User: The target is MopA, a bacterial molybdenum-pterin-binding protein, or possibly one domain of it: MSQPPVLRLRIVFPGHGMVGPGKAELLRRISETGSIAAAGRAMGMSYKRAWQLVDTMNAMFGEPVVISTRGGTKGGGAEVTDTGRAVLDAYAGAVAAAEKASAAEVARMADLLGDMSGGK

The starting binder is a nanobody, numbered sequentially along its chain: QVQLVESGGGLVQPGGRLRLSCAASGFTSSGGVMQWYRQSPGTERELVAAILLKFGLFDYGDSVKGRFTISRDNAKTTVYLEMNSLKPEDTATYYCSAMTKDGDYWGRGTQVTVSS

Predicted starting complex, target first:
């Protein structure tokens, strides 16, 4: 098992909720696909859970992060709002900053991982 | 206690249109997601459309996006599926479904057949 370490960041806003990898990934995939269903499938997430996460995020911020539009040949559906984009961008920036700042300590923990009797 | 009854199915030619209705009884308007699924013999159920009754947020399956429109009445007791530009591959039994915090509910289905 020599895959690189993965940093999973949860940002808790007391009294409001939290943003973590699942909500961020769902927003990103909705932005890419225009569909809650497609986004959930891509993540192996049940459709019921995908709707619950969107509903939670829409309640969490002062404006909705996902809305729907109607369209004929344009194929209306789900869209990530400017607020949702701002949340996604801020979360990605926070993860990138944390990855950079923590790299040495994560490497130190990786050196301590158990393997074939480890350190020579 | 929650009952869902579909109507509006039938036989239609390619390129035609139909409007399906799902009448709900014993249903409260808060917190539920109403859905249309379809199934052809030998296939798995496929999501067609969904709408969150509380806010009117909706979503479509890829194969019907741009051709079908989900909506609800003002009282939120009936959900509609407007089906335009129908194709033979839209032939299926269409089911109304409700996802709620207390459980999932299904109607008996209505048949849509698209054929010359």
């Amino acid at each position: 098992m020599s895959q690189p370490p993965v940093l999973r960041l949860r940002i808790v806003f007391p009294g409001h909720g939290m943003v973590g990898p699942g909500k961020a990934e769902l927003l990103r995939r909705i932005s890419e696909t225009g569909s809650i269903a497609a986004a959930g499938r891509a993540m192996g997430m049940s459709y019921k859970r995908a709707w619950q996460l969107v509903d939670t995020m829409n309640a969490m911020f002062g404006e909705p992060v996902v809305i729907s539009t109607r369209g004929g040949t344009k194929g209306g559906g789900a869209e990530v709002t400017d607020t949702g984009r701002a949340v996604l961008d801020a979360y990605a920036g926070a993860v990138a900053a944390a990855e950079k700042a923590s790299a040495a300590e994560v490497a130190r923990m990786a050196d301590l991982l158990g393997d074939m009797s480890g350190g020579k | 206690q929650v009952q869902l009854v579909e109507s509006g199915g039938g036989l239609v030619q390619p390129g035609g249109r139909l409007r399906l209705s799902c009448a709900a009884s014993g249903f409260t308007s808060s917190g539920g997601v109403m859905q249309w699924y379809r199934q052809s013999p030998g296939t798995e159920r496929e999501l067609v459309a969904a709408i969150l009754l509380k806010f009117g947020l909706f979503d479509y399956g890829d194969s019907v996006k741009g051709r079908f429109t989900i909506s609800r009445d003002n009282a939120k007791t009936t959900v509609y599926l407007e089906m335009n530009s129908l194709k033979p591959e839209d032939t299926a039994t269409y089911y109304c479904s409700a996802m709620t915090k207390d459980g999932d509910y299904w109607g008996r289905g209505t048949q849509v057949t698209v054929s010359s």

Where does it sit?

Advisor: On a helical face bearing the target's I36, Y47, K48, W51 and D55, and on neighboring loops around S35 and S68. All structures and binding outcomes here are computed, not measured. Each mutant is compared with the reference, the best design so far.

User: In CDR2, binder L57 packs against target W51 and V66 to S68. Binder D59 hydrogen-bonds to target S35, Y47 and the backbone of I36 and A37. Does L57I/D59P give the target a stronger partner?

Advisor: No, a far weaker one is predicted, with no reliable pose. Proline cannot reproduce aspartate's hydrogen bonds, a plausible cause, though the edits are not separated.

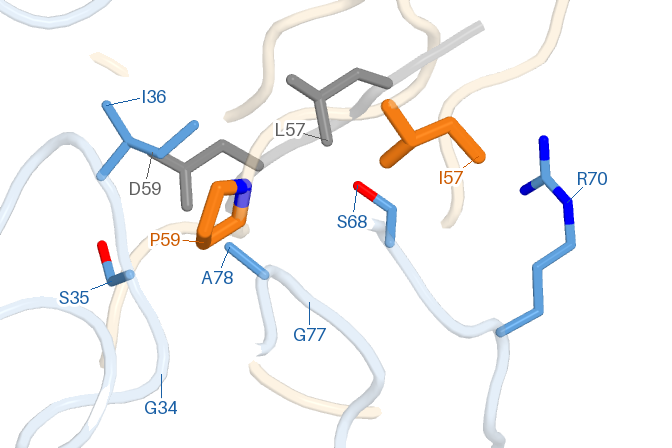
Binder L57I/D59P on the earlier pose near target S35, I36 and S68, with old side chains gray, new ones orange and target residues blue. Only one of the repeated predictions is pictured each time, with dashes for its possible hydrogen bonds; a bond that most other predictions lack is treated as absent in the text.

User: Beside L57, binder F58 lies along target S68 to R70, its backbone bonded to S68. True or false: L57A/F58I costs some binding.

Advisor: True, a large loss is predicted, and the placement becomes uncertain. Shrinking both side chains probably removes too much packing.

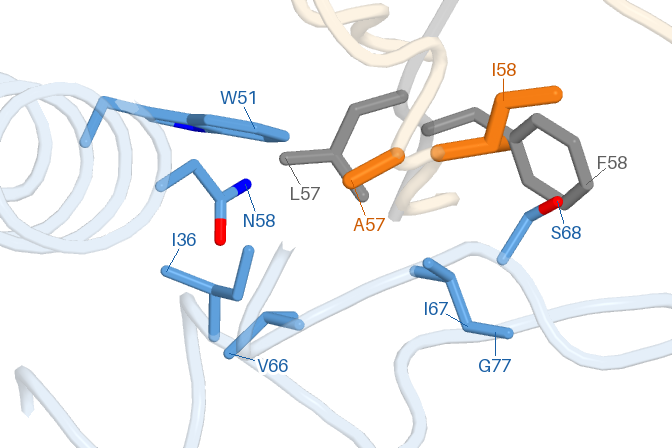
Binder L57A/F58I near target W51, V66, I67 and S68.

User: Does F58W/D59L, changing that loop contact and the hydrogen-bonding aspartate, show enhanced affinity?

Advisor: No, predicted affinity is greatly diminished, without a dependable pose. Leucine is roughly aspartate's size but cannot accept hydrogen bonds; the larger ring may also contribute.

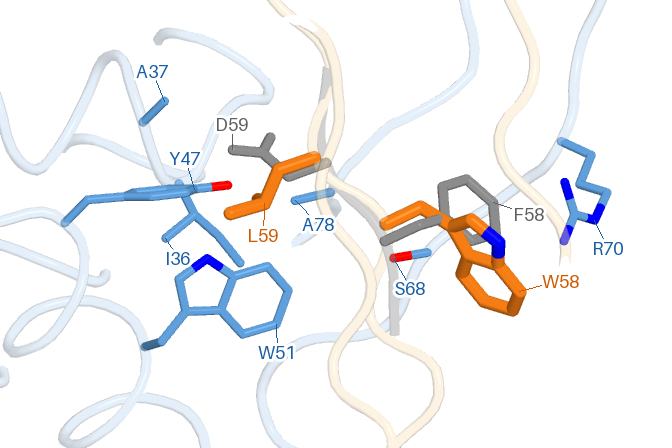
Binder F58W/D59L on the earlier pose near target I36, Y47, S68 and R70.

User: In CDR3, binder D104 forms a salt bridge with target K48. Describe how D59V/D104W binds.

Advisor: Far more weakly than the reference in the model, which cannot place it confidently. Both carboxylates go, presumably taking two polar anchors with them.

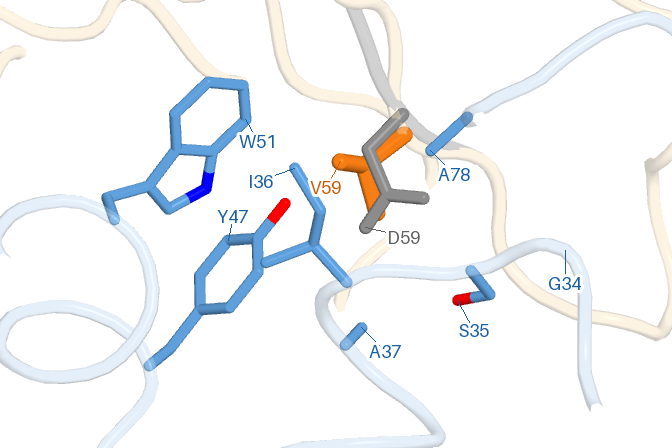
Binder D59V on the earlier pose near target S35, I36, A37 and Y47.

User: Binder F55, in CDR2, only grazes target D55. Where does F55W stand?

Advisor: Far ahead in predicted binding, so it becomes the reference. The tryptophan hydrogen-bonds to target D55 and packs against N58, A59 and P64. Its indole offers an NH donor that phenylalanine lacks and a broader surface, which likely explains the gain.

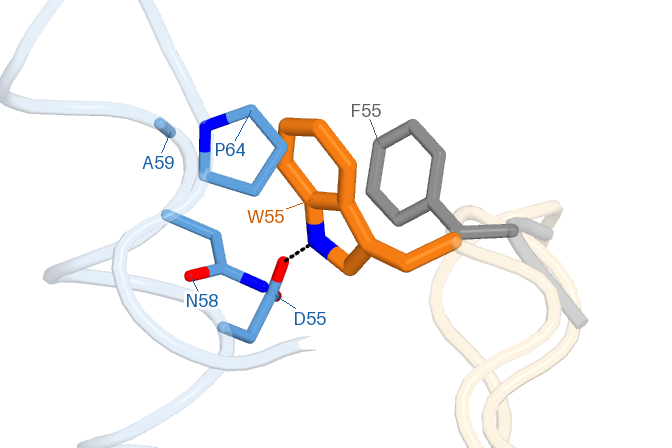
Binder F55W beside target D55, N58, A59 and P64.

User: Does W55H/L57I make a stronger partner, changing that tryptophan and the leucine against target I36, W51 and V66 to S68?

Advisor: No, a weaker one is predicted. Histidine only brushes target D55, and I57 keeps just W51. Histidine can donate a hydrogen bond too, but may lack the reach.

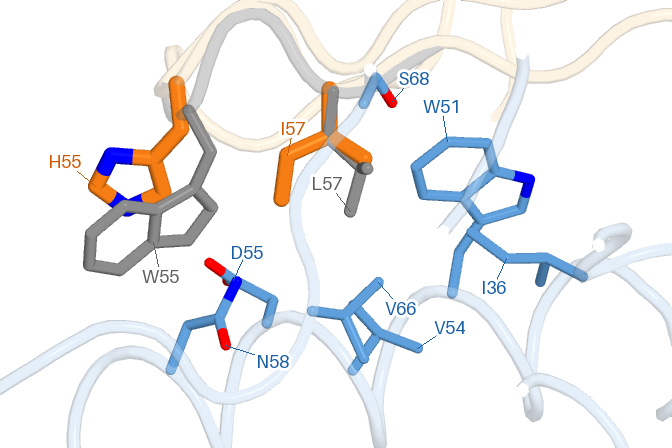
Binder W55H/L57I near target W51, D55, N58 and V66.

User: Binder L52, in CDR2, touches target W51 and D55, while K101 in CDR3 has no lasting contact. True or false: L52F/K101Y costs binding.

Advisor: False; it gains predicted binding and becomes the reference. F52 packs against target I36, W51 and V54. Y101 meets target W51 and Q52 and hydrogen-bonds to D55. Both rings seem suited to the surface around W51, so neither gets sole credit.

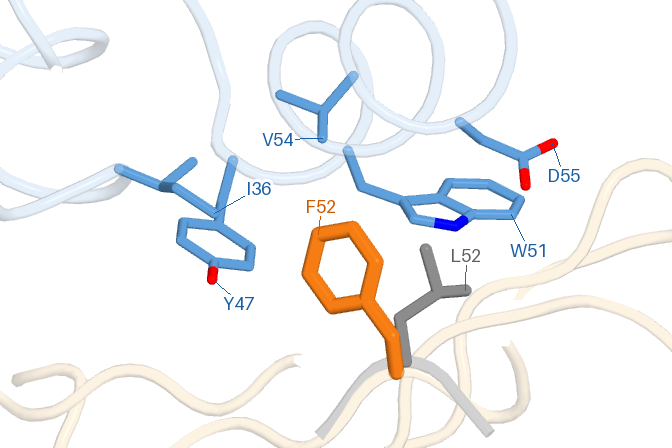
Binder L52F among target I36, Y47, W51, V54 and D55.

User: Binder F58 still rests on target S68 to R70. Does F58S show enhanced affinity?

Advisor: No, predicted affinity is comparable, and the reference stays. The ring's packing disappears, but the backbone bond to target S68 survives and binder G56 adds another. This stretch seems to depend more on backbone than side chain.

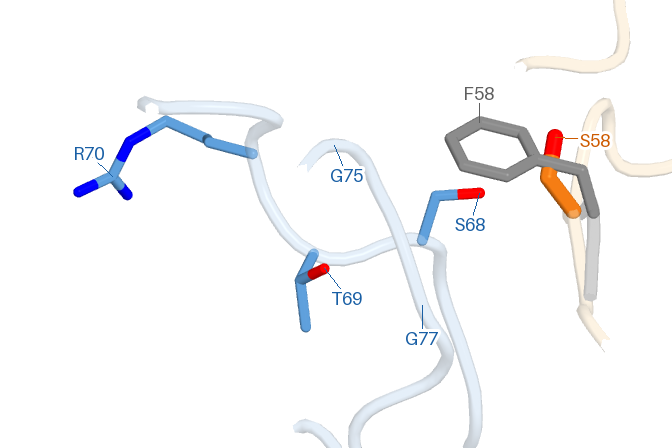
Binder F58S beside target S68, T69 and R70.

User: Binder L57 now contacts target V66 to S68, and the backbone of binder T100 bonds to target K48. Describe how L57N/T100I binds.

Advisor: Much more weakly, by prediction, with no trustworthy pose. A polar amide probably suits the surface at target V66 and I67 poorly, although T100I could share the blame.

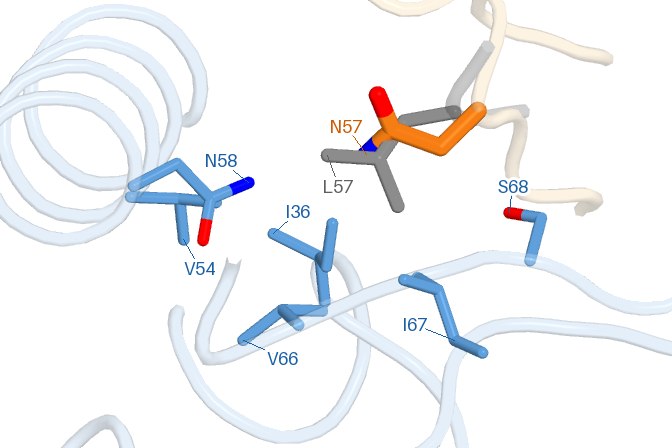
Binder L57N on the earlier pose near target V66, I67 and S68.

User: Where does D59G/Y101N stand, given binder D59's hydrogen-bond network and Y101's contacts with target W51, Q52 and D55?

Advisor: Far behind in predicted binding, and without a settled pose. Glycine has no side chain for that network, and asparagine lacks tyrosine's ring and reach, so two attachment points probably fail together.

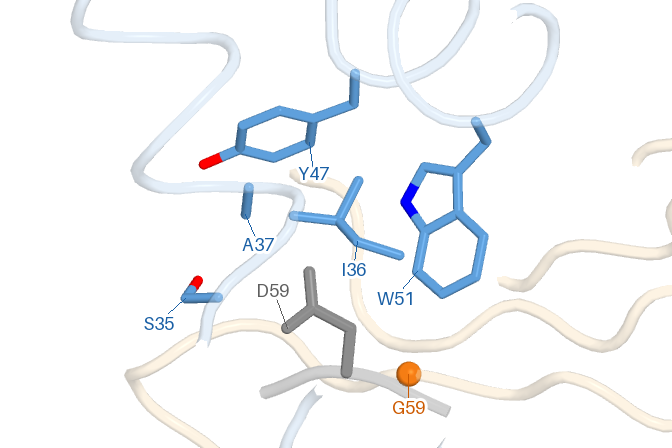
Binder D59G near target S35, I36, A37 and Y47.

User: Binder G31, in CDR1, skims target W51, and L57 still lies against V66 to S68. Does G31T/L57I make a stronger partner?

Advisor: Yes, a stronger one is predicted, and it becomes the reference. T31 still hardly meets the target, and I57 keeps target V66 and I67. Elsewhere, binder D62 gains a salt bridge with target R41, and binder D59 and M99 pack against target Y47. The edited residues' own contacts do not explain the gain. Still, isoleucine fits here, suggesting that its partner edits drove the earlier losses.

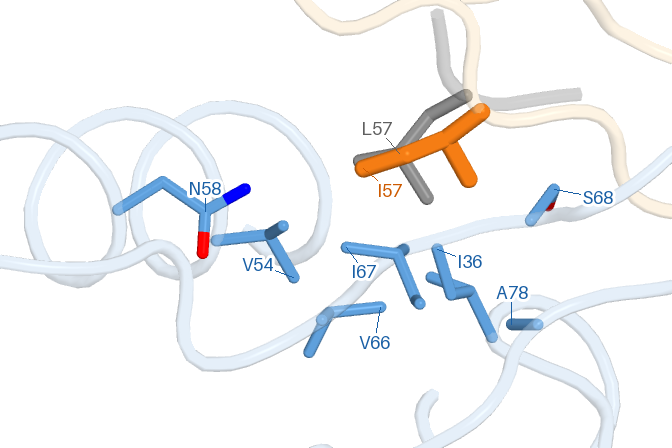
Binder L57I near target I36, V66, I67 and S68.

User: Binder V33 touches target W51, and D59 retains its hydrogen bonds. True or false: V33L/D59L costs binding.

Advisor: True, much of the predicted binding is lost, along with any clear pose. Leucine again removes the carboxylate, and extra bulk beside target W51 may add strain.

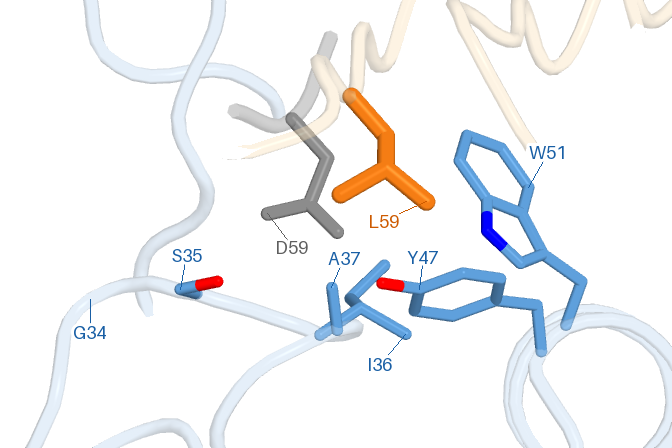
Binder D59L near target S35, I36, A37 and Y47.

User: Does T31W/D59I show enhanced affinity, changing the marginal contact with target W51 and that same aspartate?

Advisor: No, modelled affinity falls sharply, and the placement is unreliable. Isoleucine would leave the target's hydrogen-bond donors unsatisfied; the tryptophan's own effect is unknown.

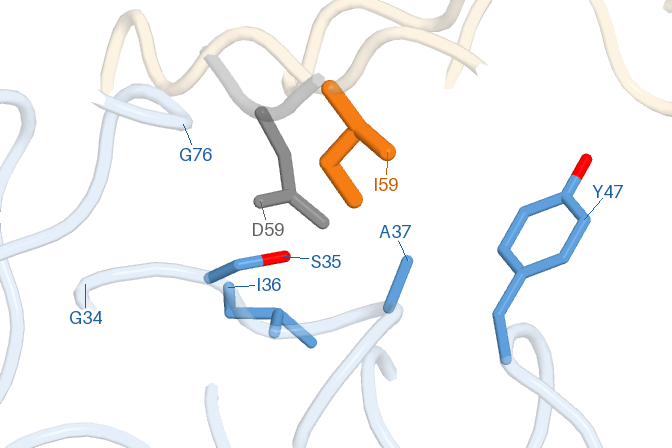
Binder D59I near target S35, I36, A37 and Y47.

User: Binder Q35 scarcely reaches target Y47, while F58 covers target S68 to R70, G76 and G77. Describe how Q35L/F58H binds.

Advisor: About as the reference does, by prediction, so it is not kept. L35 packs against target Y47. H58 keeps the backbone bond to target S68, adds another hydrogen bond there and touches G72 and T73. Losses, including binder M99's contacts with target Y47 and W51, may offset these gains.

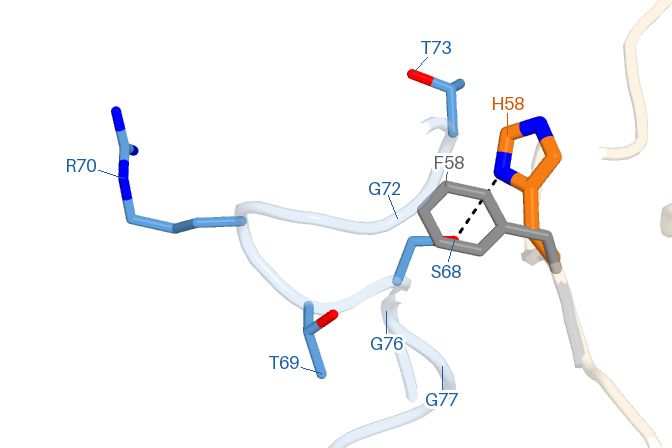
Binder F58H near target S68, R70, G72 and T73.

User: Binder I57 sits against target V66 and I67, with F58 along the adjoining loop. Where does I57S/F58Y stand?

Advisor: Far behind in the prediction, with no credible pose. Since position 58 tolerates other residues, the small, polar serine at 57 is the likelier cause.

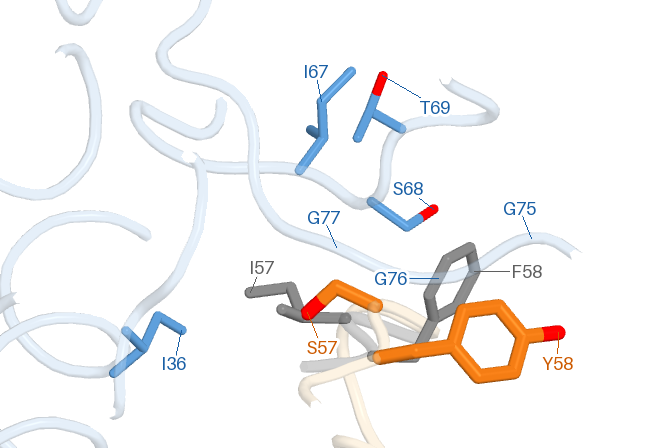
Binder I57S/F58Y near target I36, I67, S68 and T69.

User: Binder T100 bonds to target K48 through its backbone, and Y101 engages target W51, Q52 and D55. Does T100V/Y101G make a stronger partner?

Advisor: No, a weaker one is predicted. V100 has no persistent contact, G101 only grazes target K48, and binder F52 loses target I36, Y47 and V54. The tyrosine may support its neighbors as well as making its own contacts.

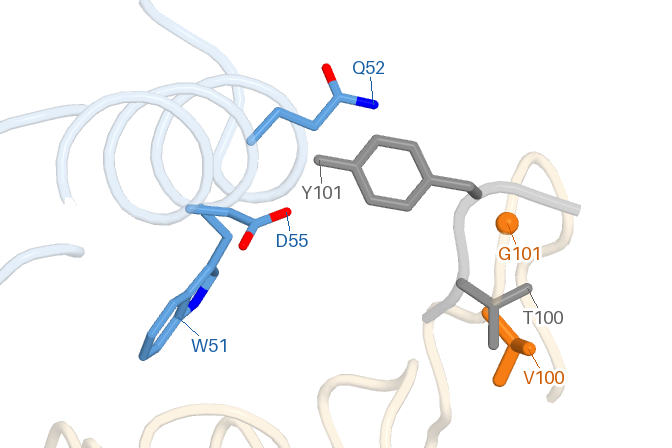
Binder T100V/Y101G near target W51, Q52 and D55.

User: Binder A50 packs against target Y47, and binder K54 lightly touches target D55. True or false: A50Y/K54F costs binding.

Advisor: True, the predicted loss is large and the pose uncertain. Tyrosine may not fit where alanine sits, and phenylalanine removes a positive charge near an acidic residue.

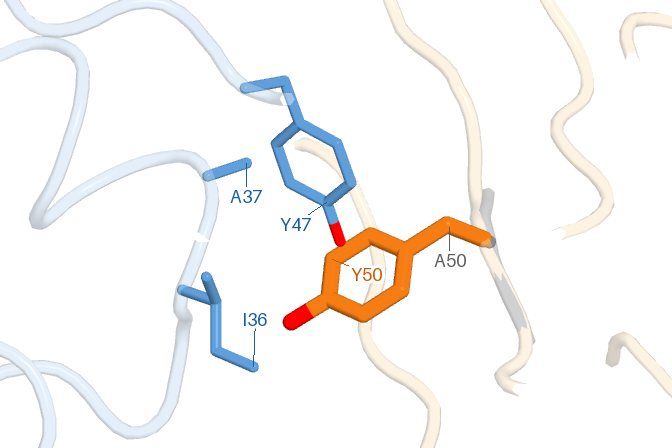
Binder A50Y on the earlier pose near target I36, A37 and Y47.

User: Binder V33 and Y101 both touch target W51, and the tyrosine bonds to target D55. Does V33D/Y101F show enhanced affinity?

Advisor: No, it is predicted to be greatly diminished. D33 still touches target W51, but F101 makes no stable contact, and binder F58 loses its bond to target S68. A charge against the indole and the missing hydroxyl could both matter.

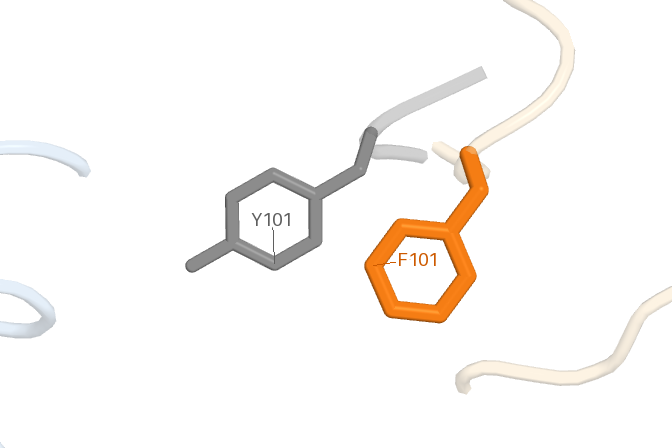
Binder Y101F with the old binder laid onto the new pose, and no target residue close enough to draw.

User: Describe how I57F/D59F binds, replacing the contact with target V66 and I67 and the bonds around target S35 and Y47.

Advisor: Far more weakly in the model, with no convincing pose. Two rings may crowd the interface, and neither replaces aspartate's hydrogen bonds.

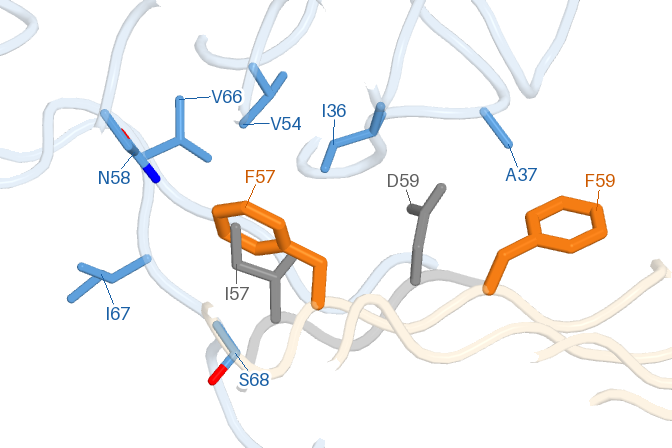
Binder I57F/D59F near target I36, A37, V66 and I67.

User: Which design is best overall?

Advisor: The one carrying G31T/L52F/F55W/L57I/K101Y, with a confidently modelled interface and predicted binding far above the start: QVQLVESGGGLVQPGGRLRLSCAASGFTSSTGVMQWYRQSPGTERELVAAIFLKWGIFDYGDSVKGRFTISRDNAKTTVYLEMNSLKPEDTATYYCSAMTYDGDYWGRGTQVTVSS

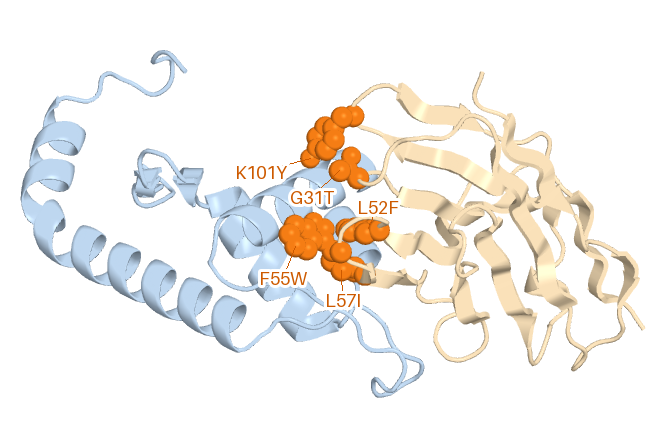
The final complex, target pale blue and binder pale orange, with side chains that differ from the start as orange spheres.

User: What does this target want from a binder?

Advisor: The predictions favor aromatic residues around the target's W51 and D55. Tryptophan at binder 55, bonding to target D55, has the clearest individual support; binder F52 and Y101 help as a pair. They also favor aspartate at binder 59, facing target S35, Y47 and the backbone of I36 and A37. Every mutant replacing it fares far worse, though each carries a second edit.

Binder 57 suits leucine or isoleucine against target V66 and I67. Binder 58 is more permissive, apparently provided its backbone still bonds to target S68. Binder D62 and D104 supply salt bridges to target R41 and K48.

On the evidence of paired edits, the predictions discourage small, polar or aromatic residues at binder 57, shrinking 55, removing the hydroxyl or ring at 101, bulk at 50 and charge at 33.